# Mutating a minibinder against VirS

The target was the HTH-type transcriptional regulator VirS from Acinetobacter.

Target sequence: MQQSQALLEKLPNSTQLDERLQQAILKGLQKNQYHIANIAKQLNMSTRQLQRHLQEQNTTYQQRMQELRLLLARQYLQDPHLSLKEIALLLCYSEQSAFQRAFKLWTGLTPQQWRKENT

Starting binder sequence: SAEELIEIYEESIKDMPPPKRIEIGILLLFALEGEVENLYAEIEEMEEEFEEGGVSEEELEKFKKEREKEAKELEKRIEKLMKELEALQ

A model of the two together, with the target as the first chain:
Amino acid sequence: MQQSQALLEKLPNSTQLDERLQQAILKGLQKNQYHIANIAKQLNMSTRQLQRHLQEQNTTYQQRMQELRLLLARQYLQDPHLSLKEIALLLCYSEQSAFQRAFKLWTGLTPQQWRKENT
Amino acid sequence: SAEELIEIYEESIKDMPPPKRIEIGILLLFALEGEVENLYAEIEEMEEEFEEGGVSEEELEKFKKEREKEAKELEKRIEKLMKELEALQ
Repeated sequence: MQQSQALLEKLPNSTQLDERLQQAILKGLQKNQYHIANIAKQLNMSTRQLQRHLQEQNTTYQQRMQELRLLLARQYLQDPHLSLKEIALLLCYSEQSAFQRAFKLWTGLTPQQWRKENT
Repeated sequence: SAEELIEIYEESIKDMPPPKRIEIGILLLFALEGEVENLYAEIEEMEEEFEEGGVSEEELEKFKKEREKEAKELEKRIEKLMKELEALQ
């Protein structure tokens, strides 16, 4: 029983793939190559394979992307020299208003309100 | 279909308070994004059939064009939903 679990842990597993996915998304945001097909290609997977892995983890690519964008957004907002426009660009939003809308939708606060309360 | 999901959402939220509408609307956003991803996955599958000789280049290009058009239309509907949900906050 312990040997079966140890063997399963040595196979490519969801934890190791999740770390690779996070790194691929971070690199993709830096290069404006963050759509699921771009990320799947970086991971040597088809889009369907990546979708299936994420579904098995009860999540979606858009959920994971948005979680990482929000984590980064909160980090960037701590720097008072980064404007909201610059943050939107760093996170690959088409424009500042798209970033502000998404941030408020997910956190309940505007980026300005969040910055005020957390810096 | 995307239209059916939107119709079900709109019927379902009529009796819900705004915070619940936002919660369910976010689930719809993710479902619609999933439909966009599926359209591109279908293109990938057709590209593989082309590489294996199962379809012509003309069939592939027509198939891609139709799926890309559907994806762009869905993306517009997703943006509209985002604005509606933000307005409820």

All structures and binding effects described here were computed, and none was measured.

## Trial 1: E33→A

In the E33→A variant, predicted binding was far weaker than in the starting design. E33, in the binder's second helix, had packed against target Q62. With alanine there, no reliable bound arrangement emerged. The lost contact alone did not explain so large an effect, and the starting design remained the running best.

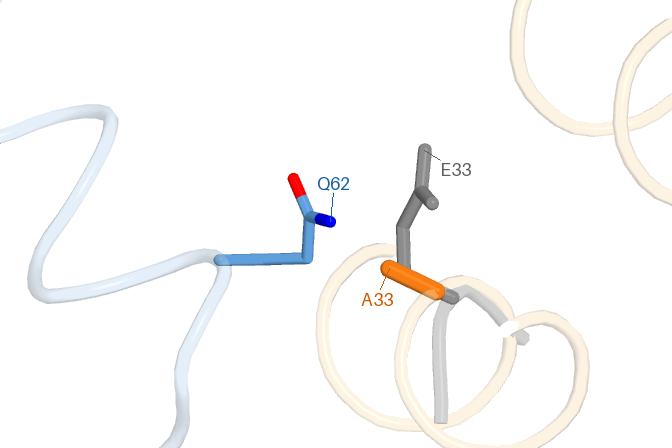
E33→A is overlaid on the starting pose beside target Q62, with the old side chain gray, the new one orange and target residues blue. Each close-up shows one of several predicted models, with close polar atoms joined by dashes; only those that persist from model to model count as bonds in the text.

## Trial 2: E37→D

The predicted effect of E37→D was stronger binding. E37, in helix 2, had packed against target I36 and hydrogen-bonded to target Q51. Aspartate, with the same charge but one methylene fewer, kept the I36 contact and instead packed against and hydrogen-bonded to target Q62. Elsewhere, binder E45 gained packing against target R48, while binder E86 lost its salt bridge to target K104.

The shorter side chain seemed to place its carboxylate better on this surface. The variant became the running best.

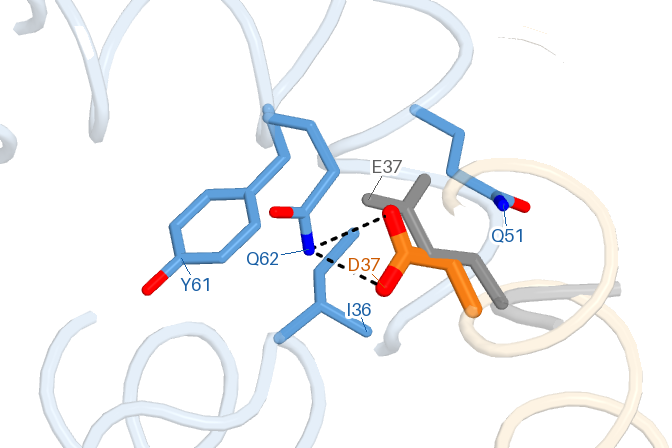
E37→D is shown with target I36, Q51, Y61 and Q62.

## Trial 3: L28→M + D37→E

The predicted affinity of the L28→M + D37→E variant decreased. Position 28, in helix 2, had no persistent target contact as either residue. Restoring glutamate at 37 moved the hydrogen bond from target Q62 back to Q51, and packing was lost between binder I26 and target W106 and between binder E45 and target R48.

Since trial 2 had isolated position 37, the reversal was the likelier cause, although M28 could have contributed. Neither mutation was kept.

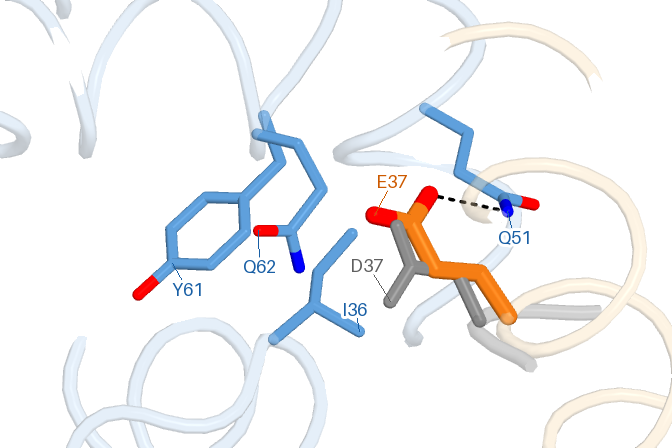
D37→E is shown with target I36, Q51, Y61 and Q62.

## Trial 4: E44→K

Following E44→K, the complex showed greatly impaired predicted binding. E44, in helix 2, had rested against target S46 and hydrogen-bonded to T47, including its backbone. The lysine variant could not be docked with confidence. Lysine cannot accept those hydrogen bonds, but it also brings a long, positive side chain near target R48, which may have been the greater problem. E44 was retained.

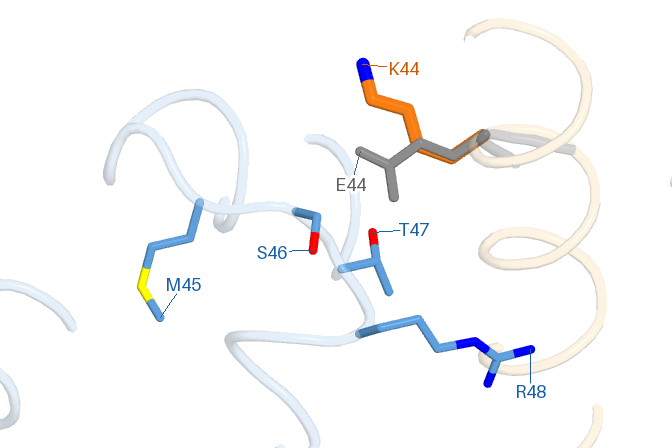
E44→K is overlaid on the earlier pose with target M45, S46, T47 and R48.

## Trial 5: K83→R

The K83→R variant was predicted to bind about as strongly as the running best. K83, in helix 3, had packed against target R101. Arginine preserved that packing, with its positive charge close to that of R101. Exchanging one long, basic side chain for another apparently changed little, and K83 stayed.

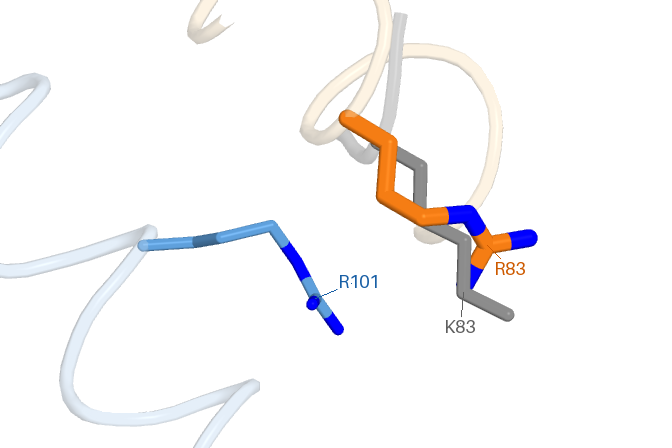
K83→R is shown beside target R101.

## Trial 6: Q89→A

With Q89→A, the modelled association was weaker than in the running best. Q89, the binder's C-terminal residue, lay beyond helix 3, where it packed against target K104 and L105 and hydrogen-bonded to the K104 backbone. Alanine only grazed K104. A methyl group probably lacked both the reach and the hydrogen-bonding ability needed here, and the mutation was discarded.

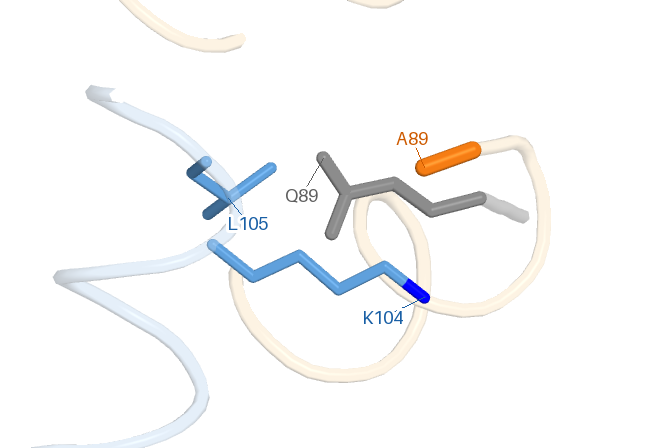
Q89→A is shown with target K104 and L105.

## Trial 7: Q89→E

The computed change for Q89→E was a decrease in binding. Glutamate is nearly the same size as glutamine, yet it made only marginal contact with target K104 and L105, and the backbone hydrogen bond disappeared. No salt bridge to K104 replaced it.

Together with trial 6, this suggested that the neutral amide mattered: it can donate a hydrogen bond to a backbone carbonyl, whereas a carboxylate cannot. Q89 was retained.

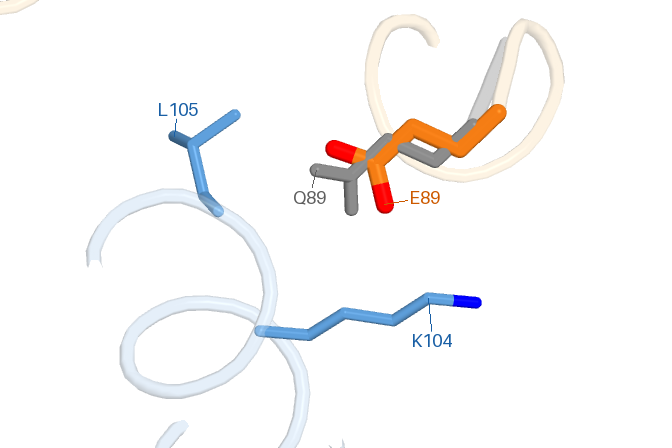
Q89→E is shown with target K104 and L105.

## Trial 8: A41→L

The expected affinity of the A41→L variant fell. A41, in helix 2, had packed against target T47 and R48, and leucine did so too. Its neighbors, however, lost contacts: the hydrogen bond from binder N38 to target R48, the one from binder E44 to the target T47 backbone, and the packing of binder E45 against R48. The extra bulk probably crowded a closely fitted polar patch, and alanine stayed.

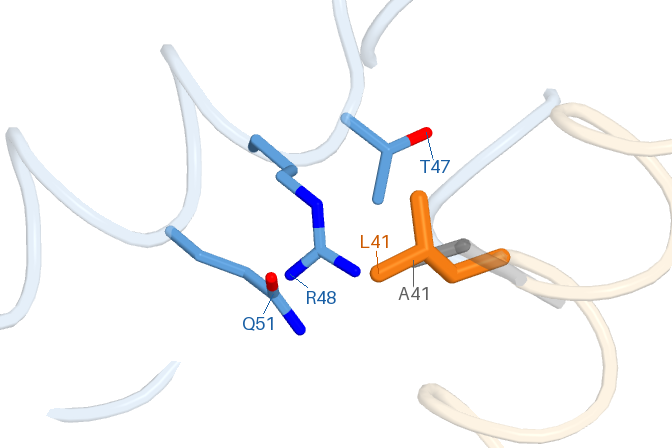
A41→L is shown with target T47, R48 and Q51.

## Trial 9: L29→W + F30→S + E42→M

After L29→W + F30→S + E42→M, all in helix 2, the complex showed poorer predicted binding. L29 had only brushed target L105, whereas tryptophan packed against A102 and L105. F30 had packed against target Q63 and W106, but serine merely skimmed Q63. Position 42 remained at the fringe of target R48, and binder I26 lost its contact with target W106.

Losing the aromatic ring at 30 plausibly outweighed the new packing at 29, although the effects were not separated. None of the mutations was kept.

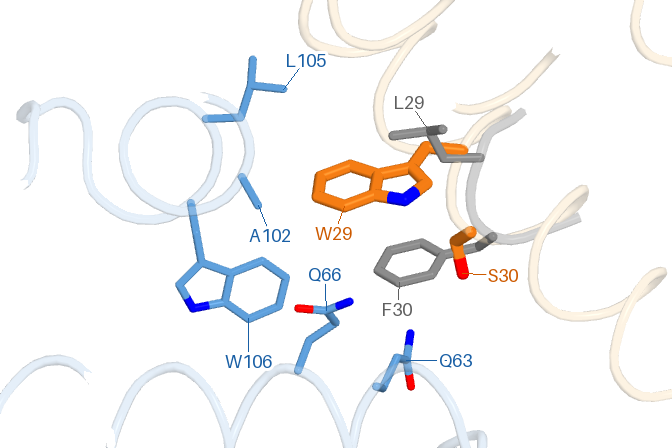
F30→S and L29→W are shown with target Q63, Q66, A102, L105 and W106.

## Trial 10: G34→E + Y40→W

The G34→E + Y40→W variant was expected to bind more strongly. Both positions lay in helix 2. G34 had made no lasting target contact, while glutamate packed against target T60. Y40 had scarcely reached target H35, while the larger tryptophan ring packed against it.

Both side chains thus reached target loop residues, and replacing glycine may also have steadied the helix. Neither mutation could be credited alone, and both entered the running best.

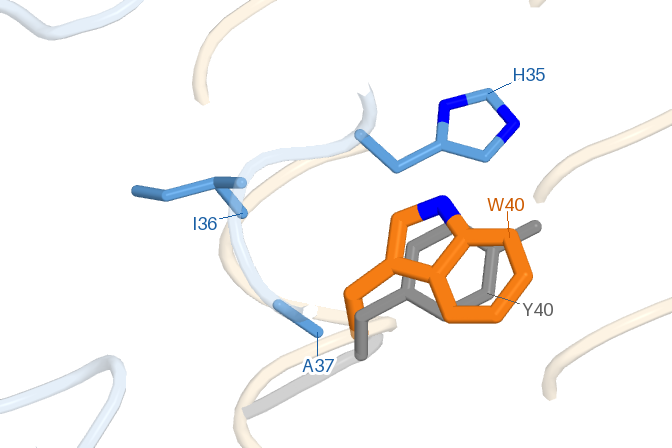
Y40→W is shown with target H35, I36 and A37.

## Trial 11: E44→A

In the E44→A variant, predicted binding was about as strong as in the running best. Alanine gave up the packing against target S46 and T47 and the hydrogen bonds to T47, leaving only faint contact with target A37 and T47.

Those interactions therefore seemed dispensable in this background, and the result in trial 4 more likely reflected lysine's charge or length. With no clear gain, E44 stayed.

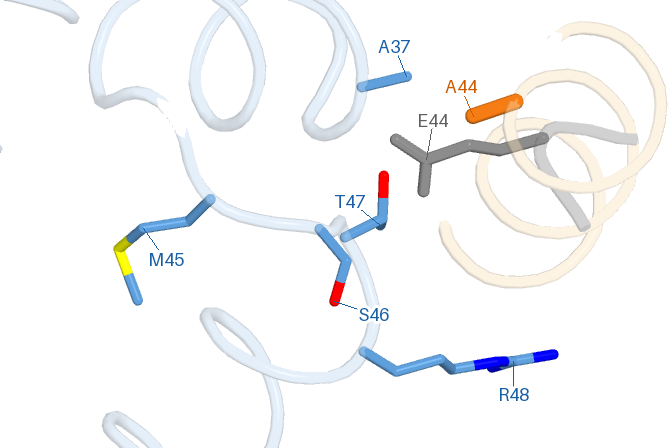
E44→A is shown with target A37, M45, S46, T47 and R48.

## Trial 12: E33→G

The calculated effect of E33→G was an increase in binding. Glycine retained only a trace of the glutamate's contact with target Q62, while binder E86 regained its salt bridge to target K104.

The contacts did not explain why glycine helped when alanine had been so damaging in trial 1. The binder had since changed at positions 34, 37 and 40, so context may have mattered. The variant became the running best.

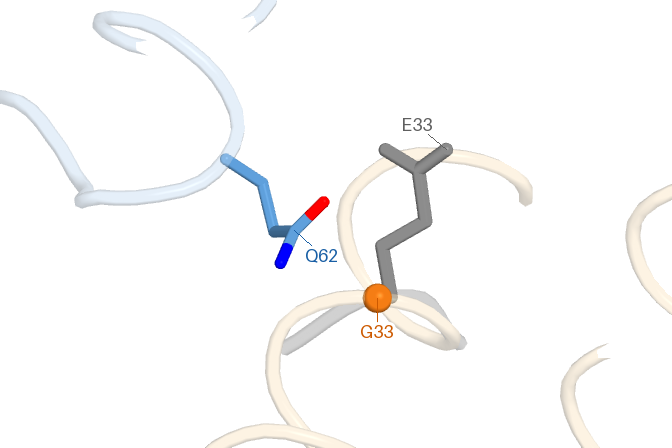
E33→G is shown beside target Q62.

## Trial 13: L27→E + F30→Y + E79→L

The predicted affinity of the L27→E + F30→Y + E79→L variant increased. In helix 2, L27 had made no regular target contact, and glutamate lightly touched target Q63. Tyrosine at 30 kept phenylalanine's packing against target Q62, Q63, Q66 and W106 and added a hydrogen bond to W106. In helix 3, leucine at 79 gave up the salt bridge to target R101 and only grazed target S94 and A98.

Tyrosine offered a plausible explanation, since its hydroxyl suits a partly polar site while its ring preserves packing, but it was not tested alone. All three mutations were carried forward.

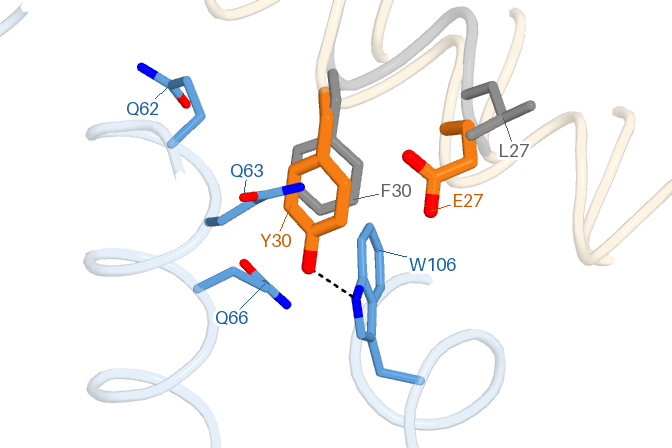
F30→Y and L27→E are shown with target Q62, Q63, Q66 and W106.

## Trial 14: I22→A + E45→Q + E86→R

Following I22→A + E45→Q + E86→R, predicted binding was severely impaired. In helix 2, I22 had just reached target L105, and E45 had formed a salt bridge with target R48. In helix 3, E86 had packed against target R101 and paired with K104.

The variant yielded no dependable complex. Neutralizing one acid and reversing the charge of another probably spoiled the match to these basic target residues, though truncating I22 may also have contributed. The mutations were discarded.

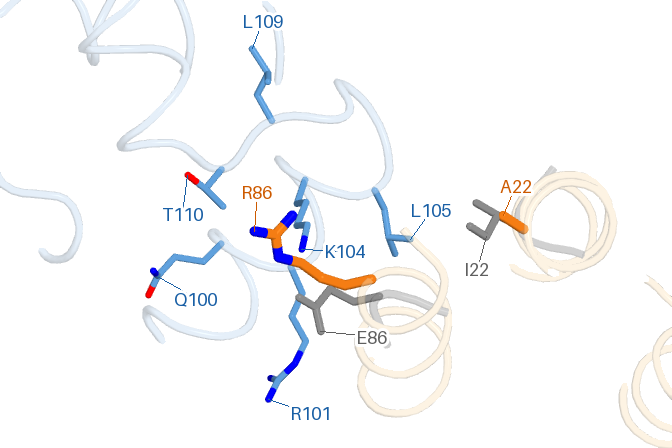
E86→R and I22→A are overlaid on the earlier pose with target Q100, R101, K104, L105, L109 and T110.

## Trial 15: I22→M + E27→M + N38→R

The I22→M + E27→M + N38→R variant was predicted to bind far less strongly. All three positions lay in helix 2. I22 and E27 had only lightly touched target L105 and Q63, respectively, whereas N38 had hydrogen-bonded to target R48 and Q51.

The variant's placement on the target was uncertain. A bulky, positive arginine facing R48 was the most obvious suspect, but the methionines could not be excluded. The running best was unchanged.

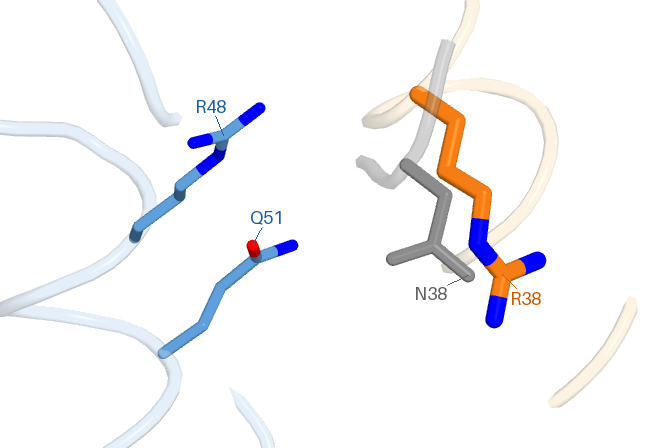
N38→R is shown with target R48 and Q51.

## Trial 16: E34→F

With E34→F, the computed association was much weaker than in the running best. E34, in helix 2, by then made only slight contact with target T60 and Q62, and no credible bound arrangement emerged with phenylalanine. Because both glycine and glutamate had been accommodated, a rigid, nonpolar ring may have fitted poorly beside these polar residues. E34 was retained.

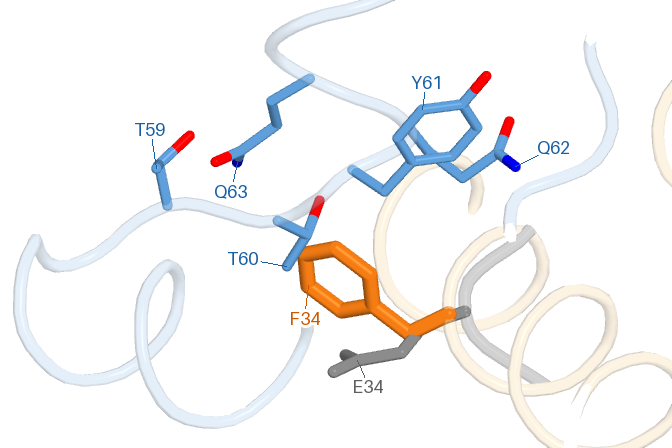
E34→F is overlaid on the earlier pose with target T59, T60, Y61, Q62 and Q63.

## The overall best design

The best design came from trial 13 and carried L27→E + F30→Y + E33→G + G34→E + E37→D + Y40→W + E79→L. Its predicted binding was far better than that of the starting design, and its interface was modelled with confidence.

Final binder sequence: SAEELIEIYEESIKDMPPPKRIEIGIELLYALGEEVDNLWAEIEEMEEEFEEGGVSEEELEKFKKEREKEAKELEKRILKLMKELEALQ

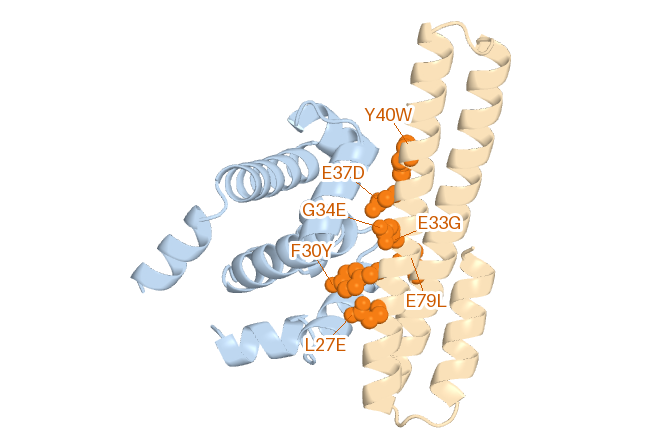
The final complex is shown with the target pale blue, the binder pale orange and the side chains that differ from the start as orange spheres.

## What VirS wants from a binder

Along binder helix 2, the predictions favored an aromatic residue at 30, with tyrosine joining I26 and L29 against target W106. They favored a short acid at 37 for target Q62 and a small residue at 41 against target T47 and R48. The best design also met R48 with polar N38 and acidic E45, and target H35 with the large ring of W40. Position 44 tolerated glutamate or alanine, and glycine helped at 33 for unclear reasons.

In helix 3, nonpolar M82 and L85 covered target L105, acidic E86 paired with target K104, and either lysine or arginine served at 83. At terminal position 89, the predictions favored glutamine's amide for the target K104 backbone.

They disfavored bulk at 41, phenylalanine at 34, lysine at 44, alanine or glutamate at 89 and, in the starting background, alanine at 33. Combined mutations also suggested avoiding removal of the ring at 30, loss of the acid at 45, and arginine at 38 or 86, where the target already presented positive charge.